The target is phosphatidylethanolamine N-methyltransferase/phosphatidyl-N-methylethanolamine N-methyltransferase from Phyllobacteriaceae, or possibly one domain of it: MLELGPGTGVITKAILATGIAPEKLICVEFSPEFVGHLRANYPGVNIIQGDAFNLDDTLSDKRDTVFDSIISGVPLLNFPVHQRVAYIEDLLARLPAGRPVVQLTYGPKSPVPPGLGNYTVEHFDFILRNIPPTQLWIYRRAHAS

The starting design is a 64-residue minibinder: MKKFSEMTLEEKMIYIRFGPNYYDDILEEVKEEMKKEGITDPEEIAEEVFVEVMAVFFEYYVGL

Folding the sequences together gives this model.
Amino acid sequence: MLELGPGTGVITKAILATGIAPEKLICVEFSPEFVGHLRANYPGVNIIQGDAFNLDDTLSDKRDTVFDSIISGVPLLNFPVHQRVAYIEDLLARLPAGRPVVQLTYGPKSPVPPGLGNYTVEHFDFILRNIPPTQLWIYRRAHAS
Amino acid sequence: MKKFSEMTLEEKMIYIRFGPNYYDDILEEVKEEMKKEGITDPEEIAEEVFVEVMAVFFEYYVGL
């Protein structure tokens, strides 16, 4: 299990609440302040400080790990669309076919639009009374390689 | 009416997707449980409701 951009770890807490063992979770976080917070609050979770847009370097000797799913809290709308497409395709390449990448946003805009790469997009809106509203975007590989 | 905490995973997911009062019901259950631990801060309670909803989603759709 890989989590990208956990920030303060609210989503990390939800992942662990499913019953996954902390040592089976790898988190990649860029901010040294958030890394310190995550390590203090989530003992046993594998916290790696690094760039989620450069996972080969960030994961290092774990770069060839095949994950069962990936959850991303990285604010993708701050980046050009071609970089967002490359980001999702890189993550999907680290999963078996049919396994999901889940991207979180707080706005209604699709973070990685359909039709620009080898993926399908499914949207879930968990907002109804959430403050702030939370949007989930599920990406899966469109074609088996 | 069955409490959210007593629902199966499938029942919870249907309730979150289609139930008109799912948030208010979960909020009441969380508020009562956290009150037993002396926690009444609305921000902490709201975070726990979010955590519980997201955990159901991750179990059901991600298979965690």

The site is largely hydrophobic. It spans a target helix carrying Val10 through Thr18, strand residues such as Ile71, Val102 and Leu136, and a loop including Phe124 through Ile131. The binder lays its third helix across this surface, while its first two helices meet the loop.

All structures and changes in binding described here are computed, not measured. Each variant is built on, and compared with, the best design so far, called the reference.

## Variant 1: positions 20, 21 and 22

Changing binder Pro20 to Leu, Asn21 to Lys and Tyr22 to Lys is predicted to be deleterious. Leu20 reaches target Ile127, but position 22 loses target Leu128, and neither lysine finds a steady partner. Removing proline may also loosen the binder's loop.

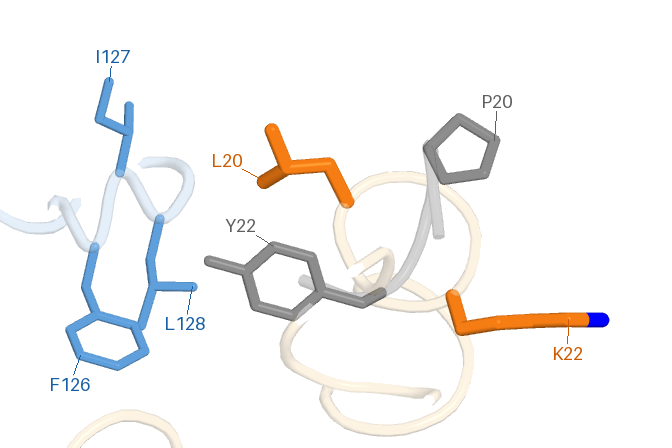
Pro20 to Leu and Tyr22 to Lys, with old side chains gray, new ones orange, and target Phe126, Ile127 and Leu128 blue. Throughout, dashed lines are the polar contacts of just the one model drawn; the description keeps to bonds found in a majority of the models.

## Variant 2: positions 24, 51, 57 and 61

Asp24 to Tyr, Val51 to Ile, Phe57 to Asp and Tyr61 to Phe together come out far behind in the prediction. The binder cannot be placed reliably. One plausible cause is the charge replacing Phe57, which lies against target Phe124, Phe126 and Leu136. The binder also forfeits Asp24's salt bridge to target Arg129.

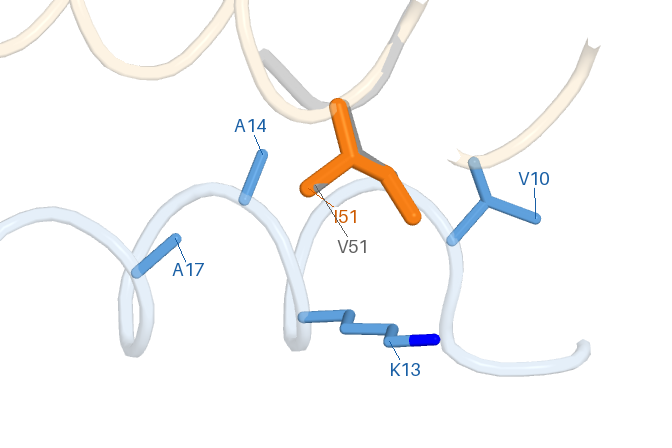
Val51 to Ile, with target Val10, Lys13, Ala14 and Ala17.

## Variant 3: positions 13, 48 and 55

The combination of Met13 to Gln, Glu48 to Leu and Ala55 to Val is predicted to be deleterious. Val55 sits more snugly on target Ala14 and Ala17, but the salt bridge from Glu48 to target Lys13 disappears. Either change could be responsible; binder position 13 has no lasting contact before or after.

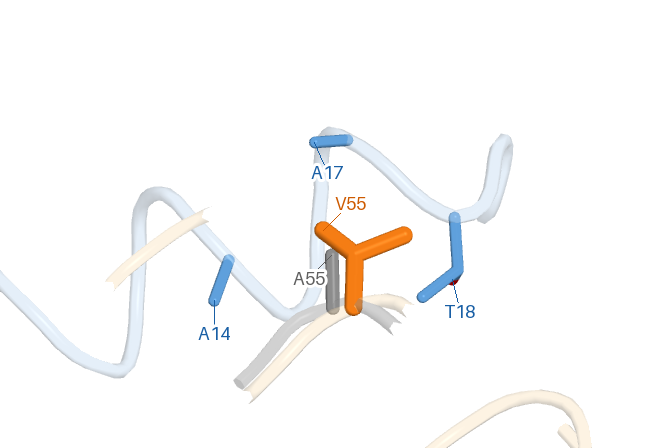
Ala55 to Val beside target Ala14, Ala17 and Thr18.

## Variant 4: position 49

Val49 to Ala is predicted to be neutral and is not kept. Neither side chain engages the target, which probably explains the tolerance.

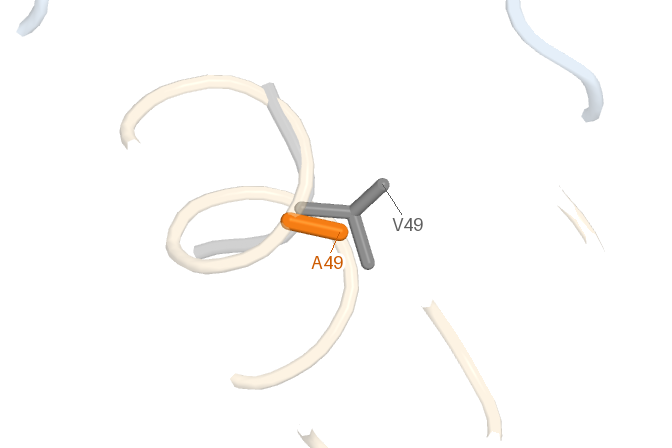
Val49 to Ala, with no target residue near enough to show.

## Variant 5: position 55

With Ala55 changed to Leu, the design comes out behind in the prediction. Alanine only grazes the target helix, whereas leucine presses on its Ala17 and Thr18. Like valine earlier, the larger residue may crowd two closely spaced helices.

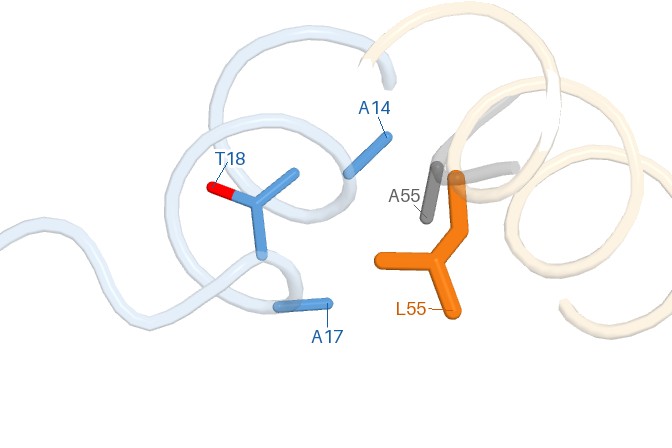
Ala55 to Leu beside target Ala14, Ala17 and Thr18.

## Variant 6: position 58

Phe58 to Tyr is predicted to be deleterious. Both rings contact target Ile11, Ala14, Ile15 and Ile71. The likely cost is burying a hydroxyl among side chains that cannot hydrogen-bond to it.

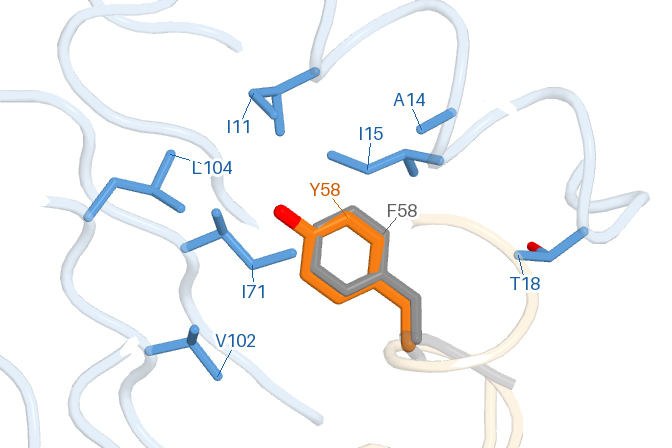
Phe58 to Tyr among target Ile11, Ala14, Ile15 and Ile71.

## Variant 7: positions 20, 24, 58 and 61

Pro20 to Val, Asp24 to Ala, Phe58 to Tyr and Tyr61 to Asp are jointly predicted to be strongly deleterious. No dependable complex emerges. Besides repeating the hydroxyl at 58 and removing a salt bridge, the variant puts a presumably costly charge where Tyr61 meets target Phe124 and Ile138.

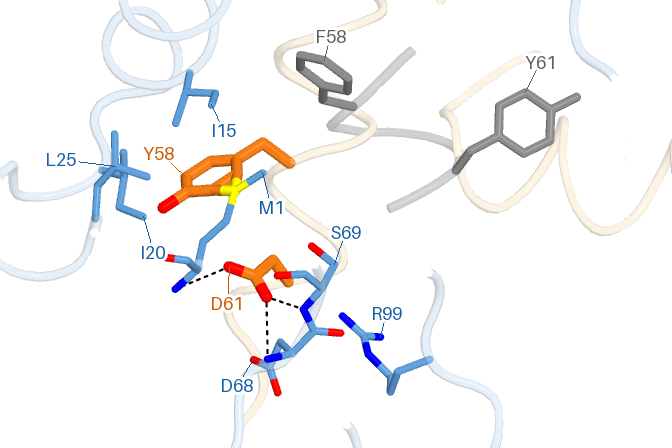
Phe58 to Tyr and Tyr61 to Asp, with target Met1, Ile15, Ser69 and Arg99.

## Variant 8: positions 16, 17, 59 and 61

Ile16 to Leu, Arg17 to Lys, Glu59 to Lys and Tyr61 to Ile together come out ahead in the prediction, giving a new reference. Position 16 releases target Phe126, and position 17 moves there from target Phe124. Lys59 retains target Thr18, and Ile61 retains target Phe124 and Ile138.

Elsewhere, binder Phe50, Ala55 and Tyr60 gain contacts, while Met54 loses target Ile11. The helix may settle differently around the smaller Ile61, but no single change can be credited.

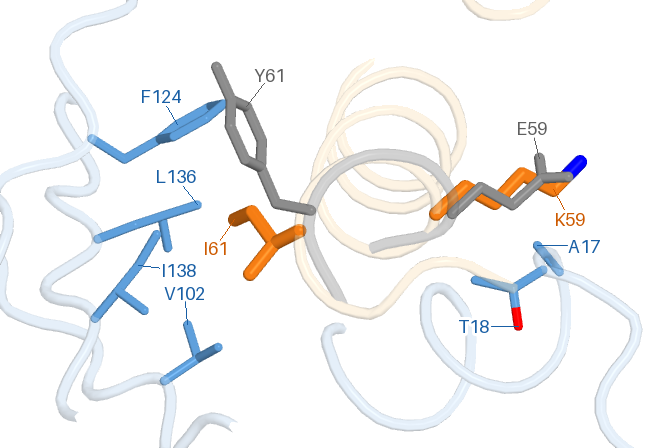
Tyr61 to Ile and Glu59 to Lys near target Thr18, Phe124 and Ile138.

## Variant 9: positions 51, 61 and 62

Changing Val51 to Gly, Ile61 to Leu and Val62 to Asp puts the design far behind in the prediction. Its placement becomes uncertain. Glycine removes the side chain facing target Lys13 and Ala14 and may weaken the helix, while aspartate would bring charge near the target's hydrophobic strands.

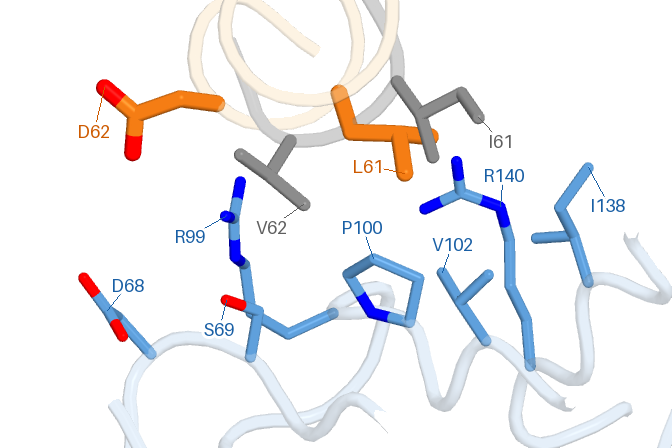
Ile61 to Leu and Val62 to Asp, with target Ser69, Arg99, Val102 and Ile138.

## Variant 10: position 62

Val62 to Phe is predicted to be beneficial and joins the reference. Valine rests on target Ser69; phenylalanine also reaches target Met1, Ile71, Pro100 and Val102, keeping the backbone hydrogen bond to target Arg99. The ring appears to fill a pocket that valine leaves mostly empty.

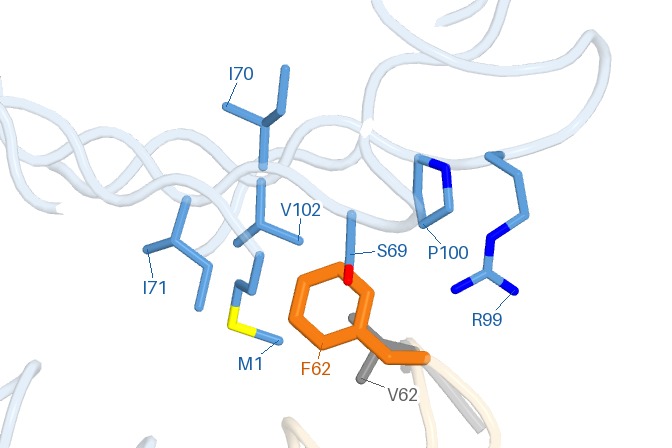
Val62 to Phe among target Met1, Ser69, Ile71, Pro100 and Val102.

## Variant 11: position 12

Lys12 to Gln comes out level in the prediction, so lysine stays. Neither residue has a steady target partner, and the charge seems to matter little.

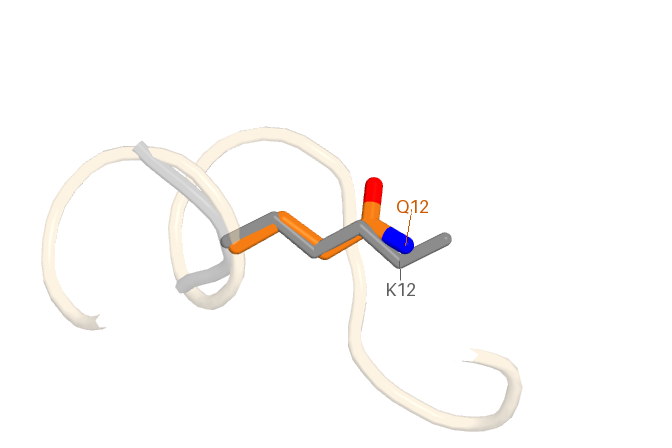
Lys12 to Gln, with no target residue close enough to draw.

## Variant 12: position 62

Phe62 to His is predicted to be strongly deleterious. Histidine preserves the backbone hydrogen bond and contacts with target Met1, Ser69 and Ile71, but loses target Pro100 and Val102. A smaller, more polar ring apparently suits this pocket poorly.

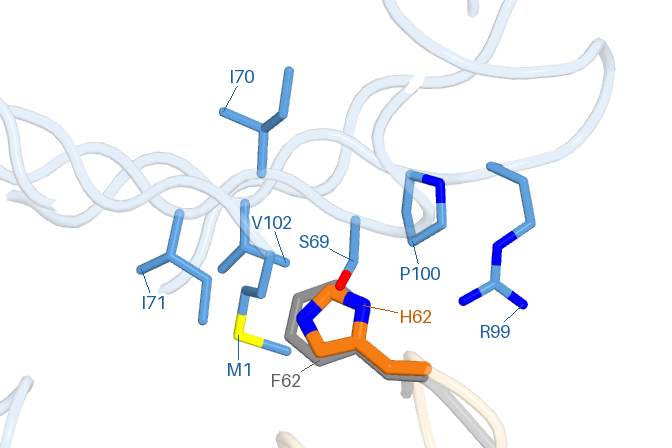
Phe62 to His among target Met1, Ser69, Ile71, Pro100 and Val102.

## Variant 13: positions 14, 48 and 53

Ile14 to His, Glu48 to Gln and Val53 to Ile are together predicted to be beneficial, and all enter the reference. Gln48 holds target Lys13 through a hydrogen bond instead of a salt bridge. Position 53 shifts from target Phe126 to Ile131, while binder position 14 stays off the interface. A better fit against the loop is possible, but the contributions cannot be separated.

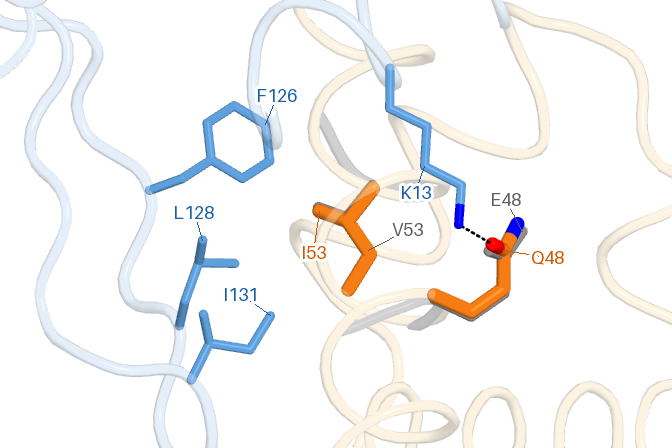
Val53 to Ile and Glu48 to Gln near target Lys13, Phe126 and Ile131.

## Variant 14: position 22

Changing Tyr22 to Ala is predicted to be neutral, leaving the reference unchanged. Tyrosine now hydrogen-bonds to the backbone of target Ile127 and Arg129, and alanine gives this up. Such bonds may bring little net gain where water can replace them.

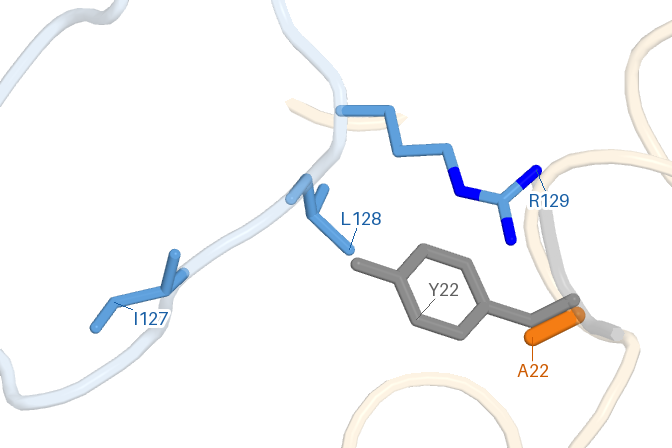
Tyr22 to Ala beside target Ile127, Leu128 and Arg129.

## Variant 15: positions 54, 59 and 60

A variant carrying Met54 to Ser, Lys59 to Ser and Tyr60 to Ala comes out far behind in the prediction. Position 54 loses target Leu136, position 59 merely brushes target Thr18, and position 60 loses target Phe124. New contacts elsewhere, including a salt bridge from Asp24 to target Arg129, apparently cannot offset the thinner packing.

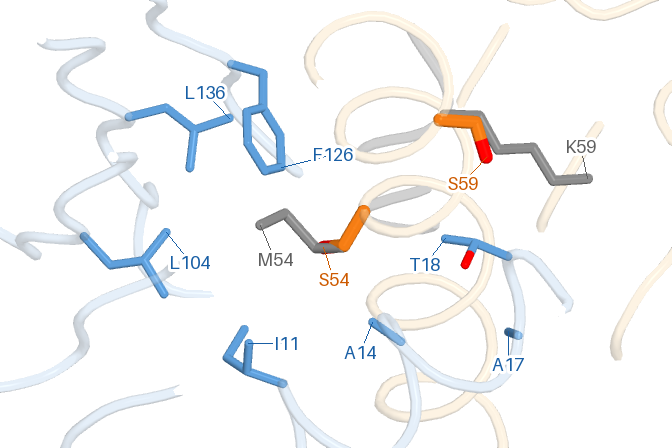
Met54 to Ser and Lys59 to Ser near target Ala14, Thr18, Phe126 and Leu136.

## Variant 16: position 51

On its own, Val51 to Ile is predicted to be deleterious. Isoleucine keeps target Lys13 and Ala14 and adds target Val10, so the contacts do not explain the result. Crowding against the target helix is one possibility.

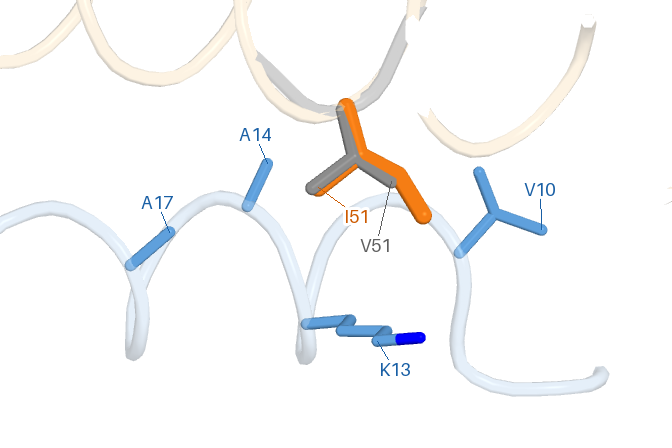
Val51 to Ile beside target Val10, Lys13, Ala14 and Ala17.

## Variant 17: positions 16, 53 and 61

Leu16 to Ile, Ile53 to Val and Ile61 to Phe together come out behind in the prediction. Position 16 loosens its contact with target Phe126, and position 53 returns there from target Ile131. Phe61 trades target Val102 for Leu136, while binder Tyr60 loses target Phe124. The ring may displace its neighbor, although either reversion could also contribute.

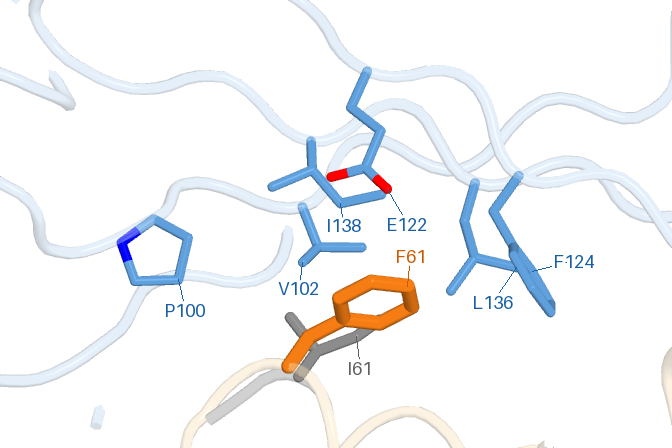
Ile61 to Phe near target Val102, Phe124, Leu136 and Ile138.

## The resulting design

The best design overall is variant 13, far ahead of the start in the prediction: MKKFSEMTLEEKMHYLKFGPNYYDDILEEVKEEMKKEGITDPEEIAEQVFVEIMAVFFKYIFGL

It carries Ile14 to His, Ile16 to Leu, Arg17 to Lys, Glu48 to Gln, Val53 to Ile, Glu59 to Lys, Tyr61 to Ile and Val62 to Phe.

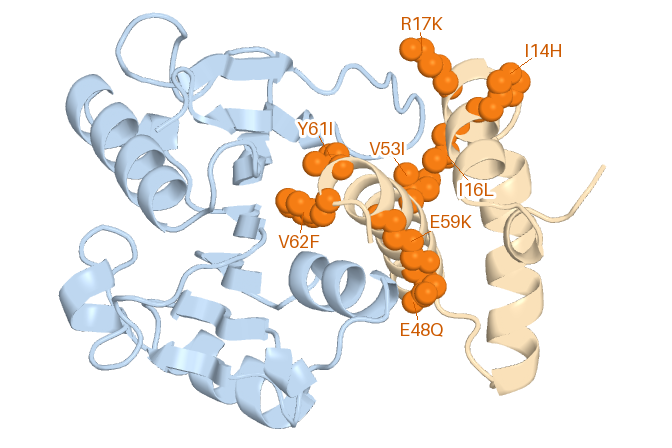
The final complex, with the target pale blue, the binder pale orange and side chains differing from the start as orange spheres.

The predictions favor a broad hydrophobic face on the binder's third helix, built from Phe50, Met54, Phe57, Phe58, Ile61 and Phe62. The clearest preferences are phenylalanine at 62, reaching target Pro100 and Val102, and at 58, against target Ile11, Ile15 and Ile71. Facing the target helix, they favor the compact Val51 and Ala55. Isoleucine at 53 and 61, and a polar partner for target Lys13 at 48, are supported only by combined changes. Binder positions 12, 22 and 49 tolerate the single changes tried.

The predictions disfavor more polar rings at 58 and 62 and extra bulk at 51 and 55, even when it adds contacts. Less directly, they argue against aspartate at 57, 61 or 62, and against shortening the side chains at 54, 59 and 60 together.